Tuning a helical minibinder against FlgB

FlgB is a rod protein of the bacterial flagellar basal body. The site considered here is a long, mostly helical surface where nonpolar side chains lie among polar and charged ones.

Target sequence: MFDSVTSLALESALDGLASRQRAIANNIANVNTPGYHARRVDFEAALTRSVANRDGKSAATTSTSLEPTRLDGSNVNLDTETLSNIDTVLRFQFATQAASGPFNSIRTALRSN

Starting binder, 77 residues with two helices: SDDDEARIKLFSEKLKGILEDIEKLKAALEAVEDELDDDDDDDEKEKQKKLIKKAKDANKEASKQFSDKIEKLEELA

In silico complex, binder last:
Amino acid sequence: MFDSVTSLALESALDGLASRQRAIANNIANVNTPGYHARRVDFEAALTRSVANRDGKSAATTSTSLEPTRLDGSNVNLDTETLSNIDTVLRFQFATQAASGPFNSIRTALRSN
Amino acid sequence: SDDDEARIKLFSEKLKGILEDIEKLKAALEAVEDELDDDDDDDEKEKQKKLIKKAKDANKEASKQFSDKIEKLEELA
């Protein structure tokens, strides 16, 4: 049985990570697109406050990167986006592992009955 | 309970969406890797190629783990 704050927090975290991953994919795909400004997704601070308030629901915030522009007007920093990609997929792996315990407990209970 | 089964299905659908997004990342990384010049006079491009390879490896590992997780979740549903 899932605690409702924990379940909502996991859902919120997965939504935030998915939004960040989509932004990173779009940034990398547009690294050579003139005038393109990278987007950045932040959610962890809001989620931490939400959990502390025993809520679990939180929304991500998307903002425009302030990295310097290149001659073509794009400000996509490939190193930054690539590092963010690695960090985001690691956080996905941690989040799915955190969720696996409750799902496995439910599976075991169902099979025992 | 019915609430637990609904949450398992929702989680599985989110993981499937993440897998689709990882495929877009793979394509974007490959396109950028193909655009990098092999000219040896650019040390910054060589560092970028190494970092891109690390990201490609991380995406591959994540795709495998998410696929395995989706299978296990569908067994529960």

All structures and effects on binding are computed rather than measured, with each outcome reflecting how a predicted interface is judged.

The first variant, V32L, enlarges a valine in binder helix 1 that rests on target L78. The mutation is predicted to be deleterious. No reliable binding geometry emerges, so crowding by leucine is only a possible cause.

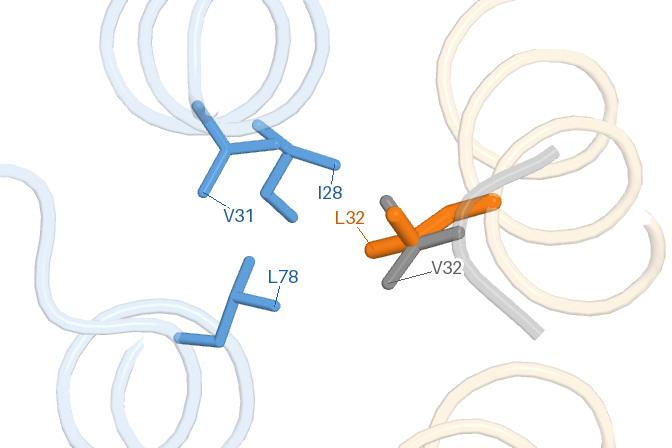
Binder mutation V32L near target I28, V31 and L78, with the old side chain gray, the new one orange and target residues blue. Only one of the repeated predictions is pictured each time, with dashes for its possible hydrogen bonds; the discussion ignores those that don't recur across predictions.

K14R and L29V come next. Binder K14 lies against target E11 and L14 and forms a salt bridge with D15, while binder L29 meets target I28. The pair is predicted to be neutral and is not kept. Arginine bridges both acids, but valine only grazes target I28 and N85, so a gain may offset a loss.

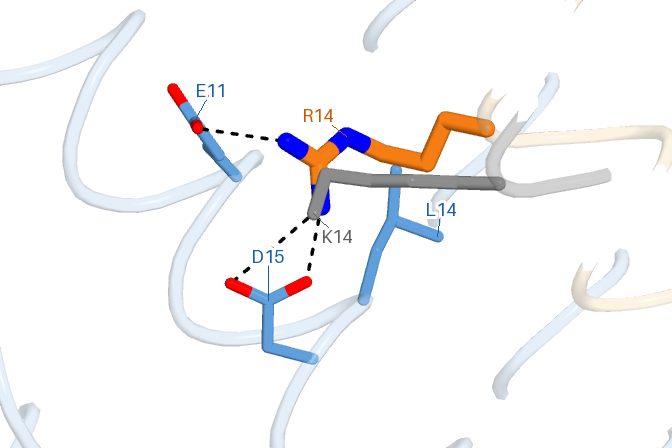
K14R beside target E11, L14 and D15.

A28E and A62S replace two binder alanines, the first touching target I28 and A29, the second target V89. The modelled interface deteriorates, and the binder's placement becomes uncertain. Polar groups may be costly against these nonpolar residues.

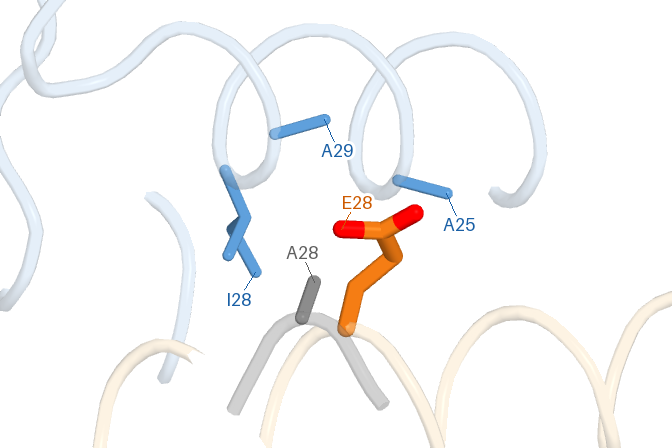
A28E with target A25, I28 and A29.

I18V shortens a binder side chain that leans on target F92. The modelled interface is essentially unchanged, and isoleucine stays. Valine still reaches F92, suggesting that the extra carbon contributes little.

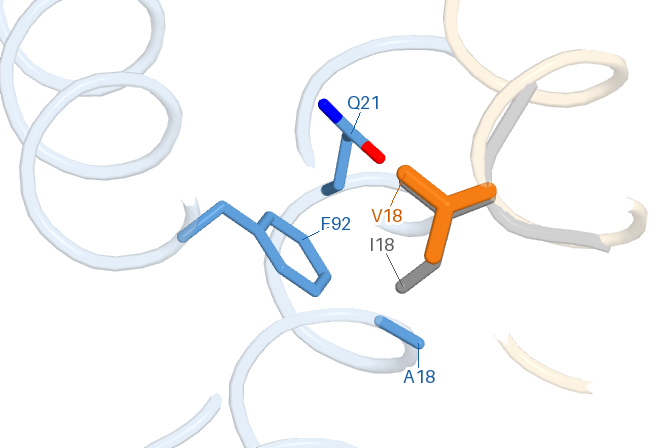
I18V near target A18, Q21 and F92.

K14L removes the lysine paired with target D15, and Q65E alters a glutamine hydrogen-bonded to target Q93. Together they are predicted to destabilize the complex. Leucine cannot form the salt bridge, a plausible cause, but there is no dependable structure and the glutamate could also contribute.

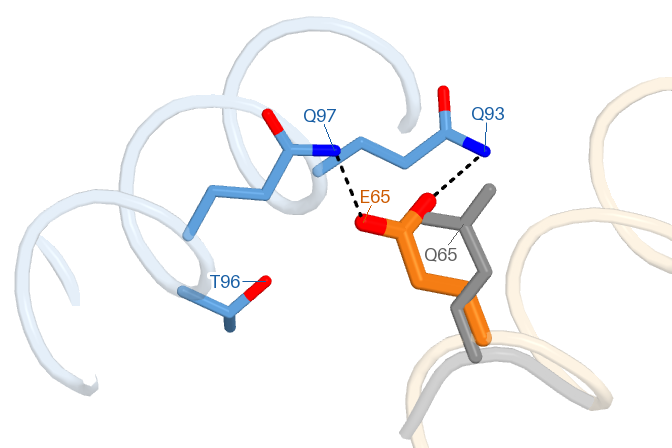
Q65E with target Q93, T96 and Q97.

In binder helix 2, A55F and A62E change alanines that sit against target I86 and V89, respectively. This variant is predicted to be strongly deleterious and yields no trustworthy arrangement. The helix may approach FlgB too closely here to admit a ring or a charged group.

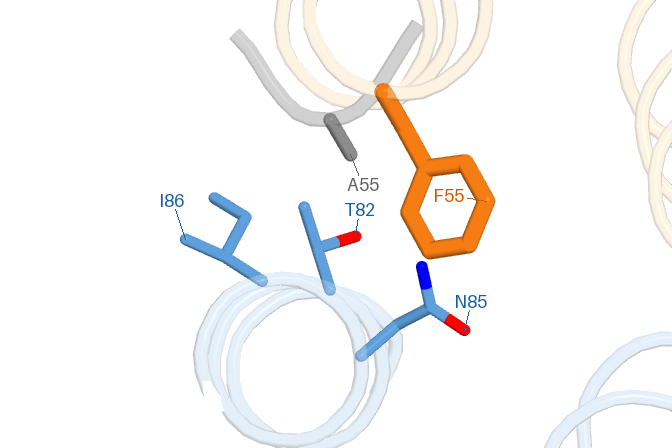
A55F beside target T82, N85 and I86.

K14R returns with L29I, again changing the binder residues that meet target D15 and I28. The modelled interface deteriorates, leaving the new contacts uncertain. Because K14R is tolerated alongside L29V, suspicion falls on isoleucine, whose shape may fit less well than leucine or the smaller valine.

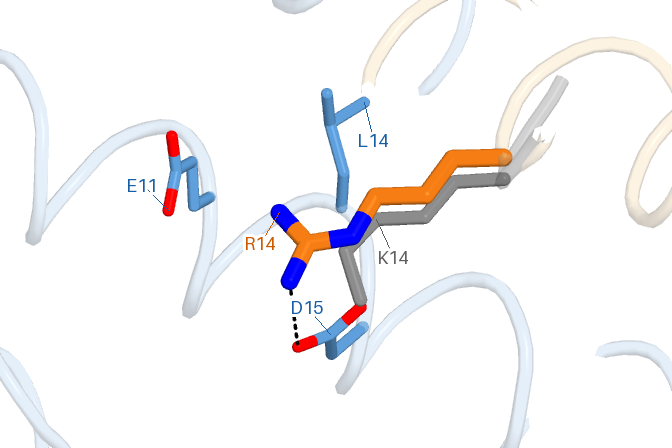
K14R among target E11, L14 and D15.

Still on the starting design, K24D and K69E turn two lysines into acids. Binder K24 has no persistent partner, and K69 hydrogen-bonds to target S100. The pair is predicted to be beneficial and becomes the best design so far. Binder D24 brushes target A25, E69 keeps the hydrogen bond, and binder A62 gains contact with target Q93. These modest changes do not clearly explain the result or single out either mutation.

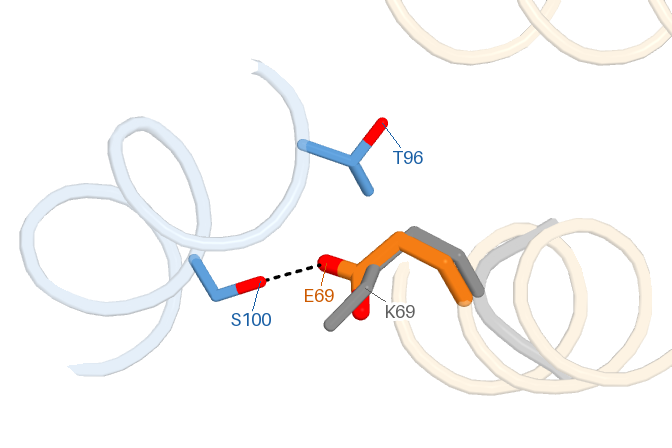
K69E near target T96 and S100.

On this new background, N59H replaces an asparagine hydrogen-bonded to target N85, and L76M a leucine lying against target R107. The modelled interface deteriorates sharply, with no credible placement of the binder. Histidine may be too bulky to reproduce the hydrogen bond, although methionine cannot be cleared.

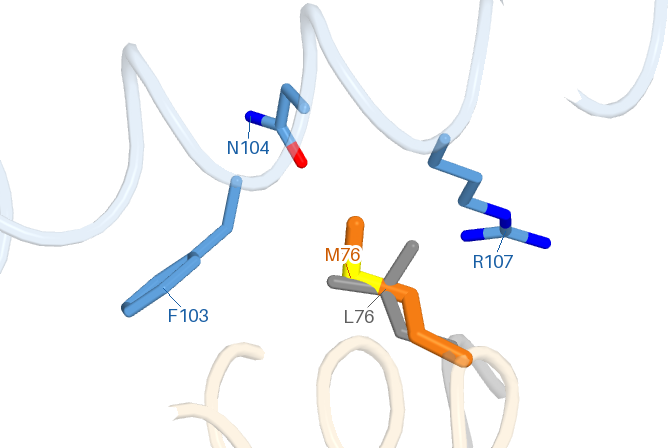
L76M with target F103, N104 and R107.

I22A and L25Y act on neighbouring turns of helix 1. Binder I22 only skims target Q21, whereas L25 nestles among target Q21, I24, A25 and N85. The variant is predicted to destabilize the complex greatly. Its contacts cannot be assigned, but tyrosine may overfill the leucine's niche, and alanine may remove support within the binder.

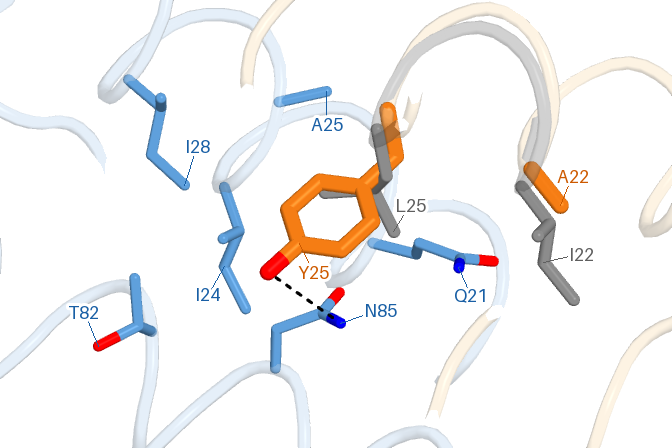
L25Y and I22A amid target Q21, I24, A25, I28, T82 and N85.

A55E and F66D put acids where the binder touches target I86 and target F92 and T96, respectively. The predicted effect is severely deleterious, and no well-defined complex results. Burying carboxylates against largely nonpolar surface is a likely cause, compounded by loss of the aromatic ring.

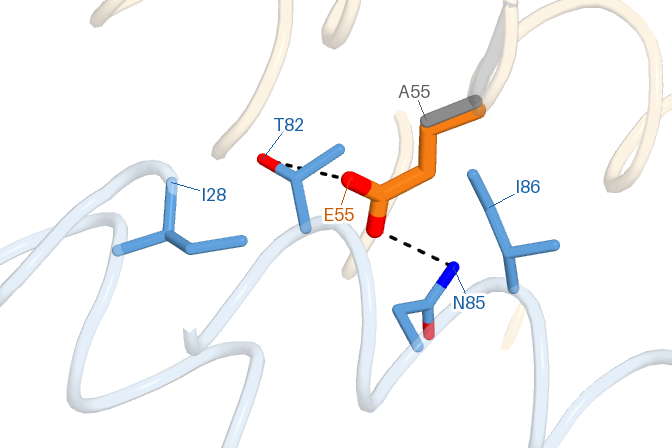
A55E near target I28, T82, N85 and I86.

I8M and I22V exchange two binder isoleucines, the first now resting on target F103 and I106, the second grazing target Q21. The combination is predicted to be neutral and is set aside. Both replacements preserve those contacts, suggesting some freedom in nonpolar shape.

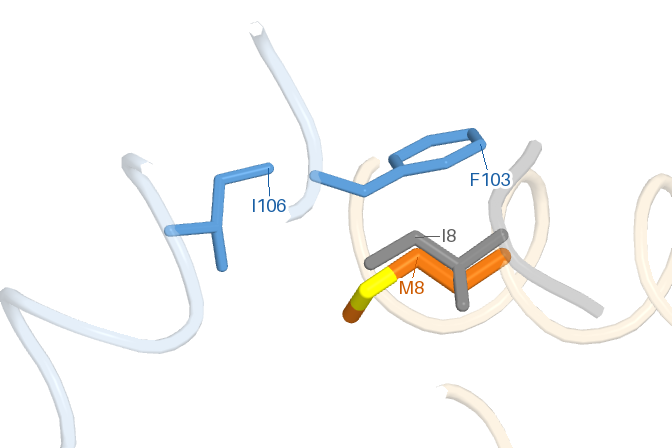
I8M beside target F103 and I106.

K47R and E75K change two residues of binder helix 2 that lack lasting contact with FlgB. The modelled interface improves, and both are carried forward. Binder R47 forms a salt bridge with target D79, while K75 remains without a partner. Arginine is the likelier contributor, perhaps also easing repulsion between D79 and binder E44, but it is not tested alone.

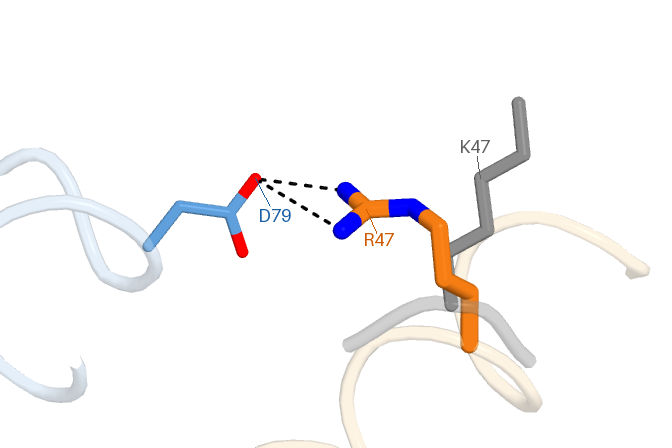
K47R with target D79.

Q48M and E61N alter marginal contacts, those of binder Q48 with target L78 and D79 and of binder E61 with target Q93. The pair is predicted to be deleterious. Methionine settles against L78 and D79, binder L51 loses its contact with D79, and N61 still only brushes Q93. Making one contact at the expense of another may be a poor trade here.

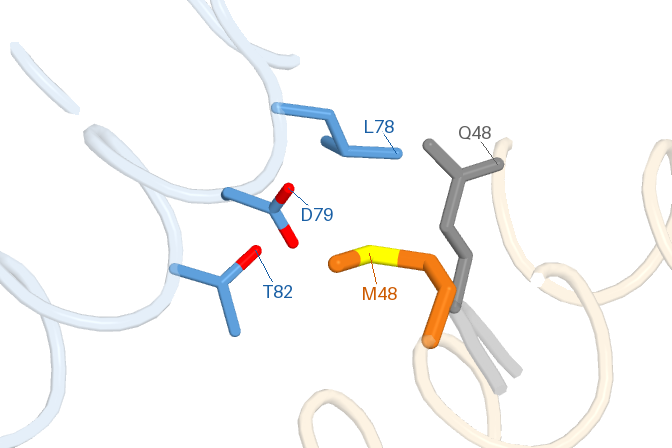
Q48M near target L78, D79 and T82.

D4L replaces an aspartate near the start of helix 1 that lies against target I106. It is predicted to stabilize the complex and joins the best design so far. Leucine reaches target F103 as well as I106, while binder F11 and L15 gain contacts with target S100 and T96, respectively. A hydrocarbon side chain probably suits this nonpolar patch better than a charge does.

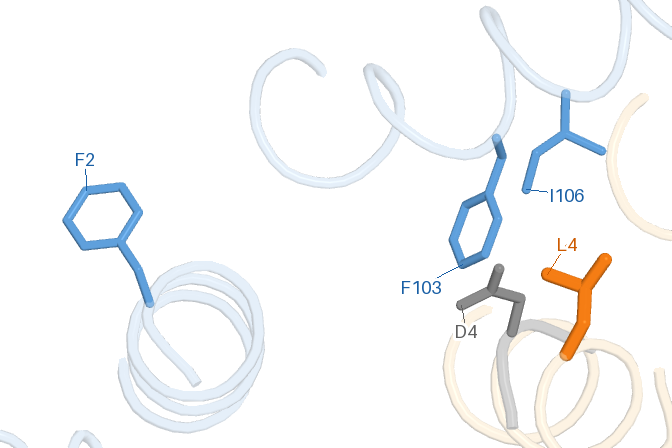
D4L with target F2, F103 and I106.

L4Y changes that leucine, with its contacts to target F103 and I106, while I18H replaces an isoleucine that touches target F92 and now has a backbone hydrogen bond with target Q21. The modelled interface improves, and both mutations are kept. Binder Y4 meets target M1 and I106, and binder H18 fits against target A18, Q21 and F92. The rings may cover more surface, though their separate contributions are unknown.

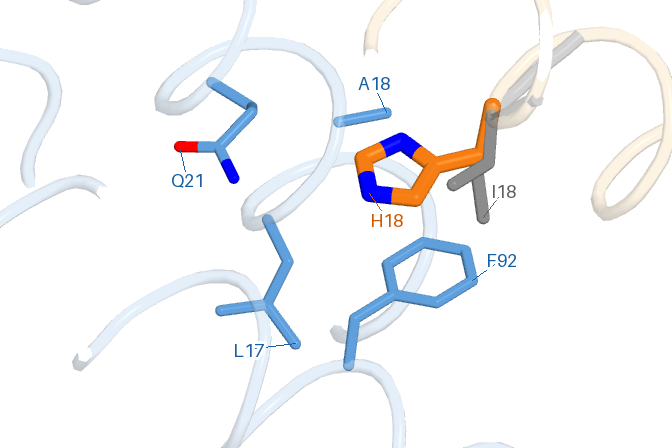
I18H among target L17, A18, Q21 and F92.

I8H puts histidine in place of the binder isoleucine resting on target F103. The mutation is predicted to be deleterious and is dropped. Histidine still touches F103, and binder R7 gains a hydrogen bond to target S7, but binder H18 loses contact with target A18. Since methionine is tolerated at position 8, histidine's polarity or rigid shape is the probable difficulty.

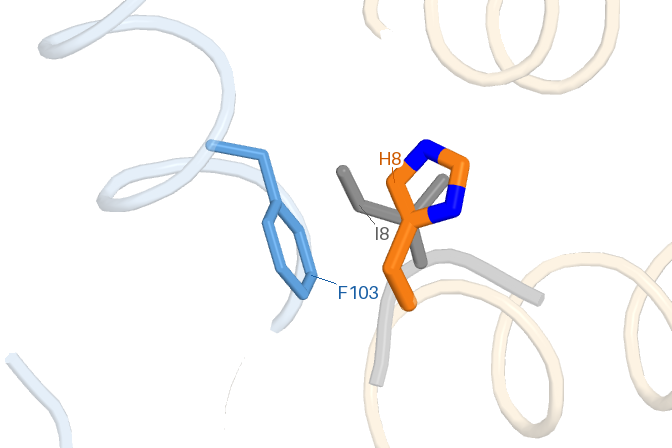
I8H beside target F103.

The best design overall carries D4Y, I18H, K24D, K47R, K69E and E75K. Its interface is modelled with confidence and is predicted to be far better than the starting one.

Final binder: SDDYEARIKLFSEKLKGHLEDIEDLKAALEAVEDELDDDDDDDEKERQKKLIKKAKDANKEASKQFSDEIEKLEKLA

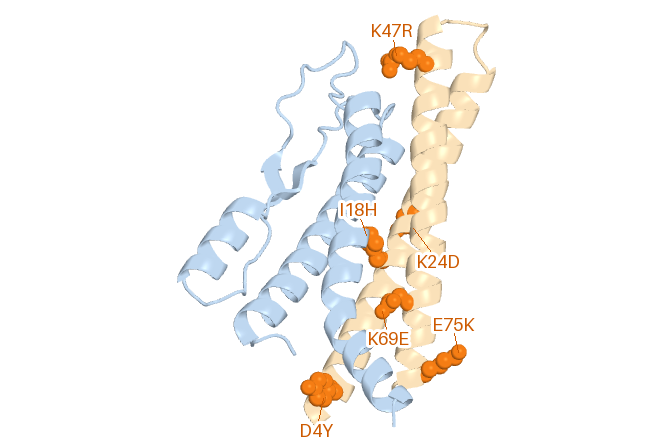
The whole final complex, with the target pale blue, the binder pale orange and side chains that differ from the start as orange spheres.

Against FlgB, the predictions favor a long, largely nonpolar face spanning both binder helices. At one end, binder I8, F11, L73 and L76 gather around target F103, and position 4 does better with leucine than aspartate, and better again with tyrosine when accompanied by H18. Binder L15, H18 and F66 cover target F92. Farther along, aliphatic side chains at binder positions 25, 29, 32 and 51 meet the surface around target I24, I28, L78 and L83.

The favored designs border this face with complementary polar groups. Binder K14, D21 and R47 pair with target D15, R22 and D79, respectively, and binder N59, Q65 and E69 hydrogen-bond to target N85, Q93 and S100.

The predictions disfavor histidine at binder position 8 and leucine at 32. With less certainty, because these mutations come in pairs, they also argue for keeping alanine at 28, 55 and 62, preserving the polar residues at 14, 48, 59 and 65, and avoiding tyrosine at 25, isoleucine at 29 and an acid at 66.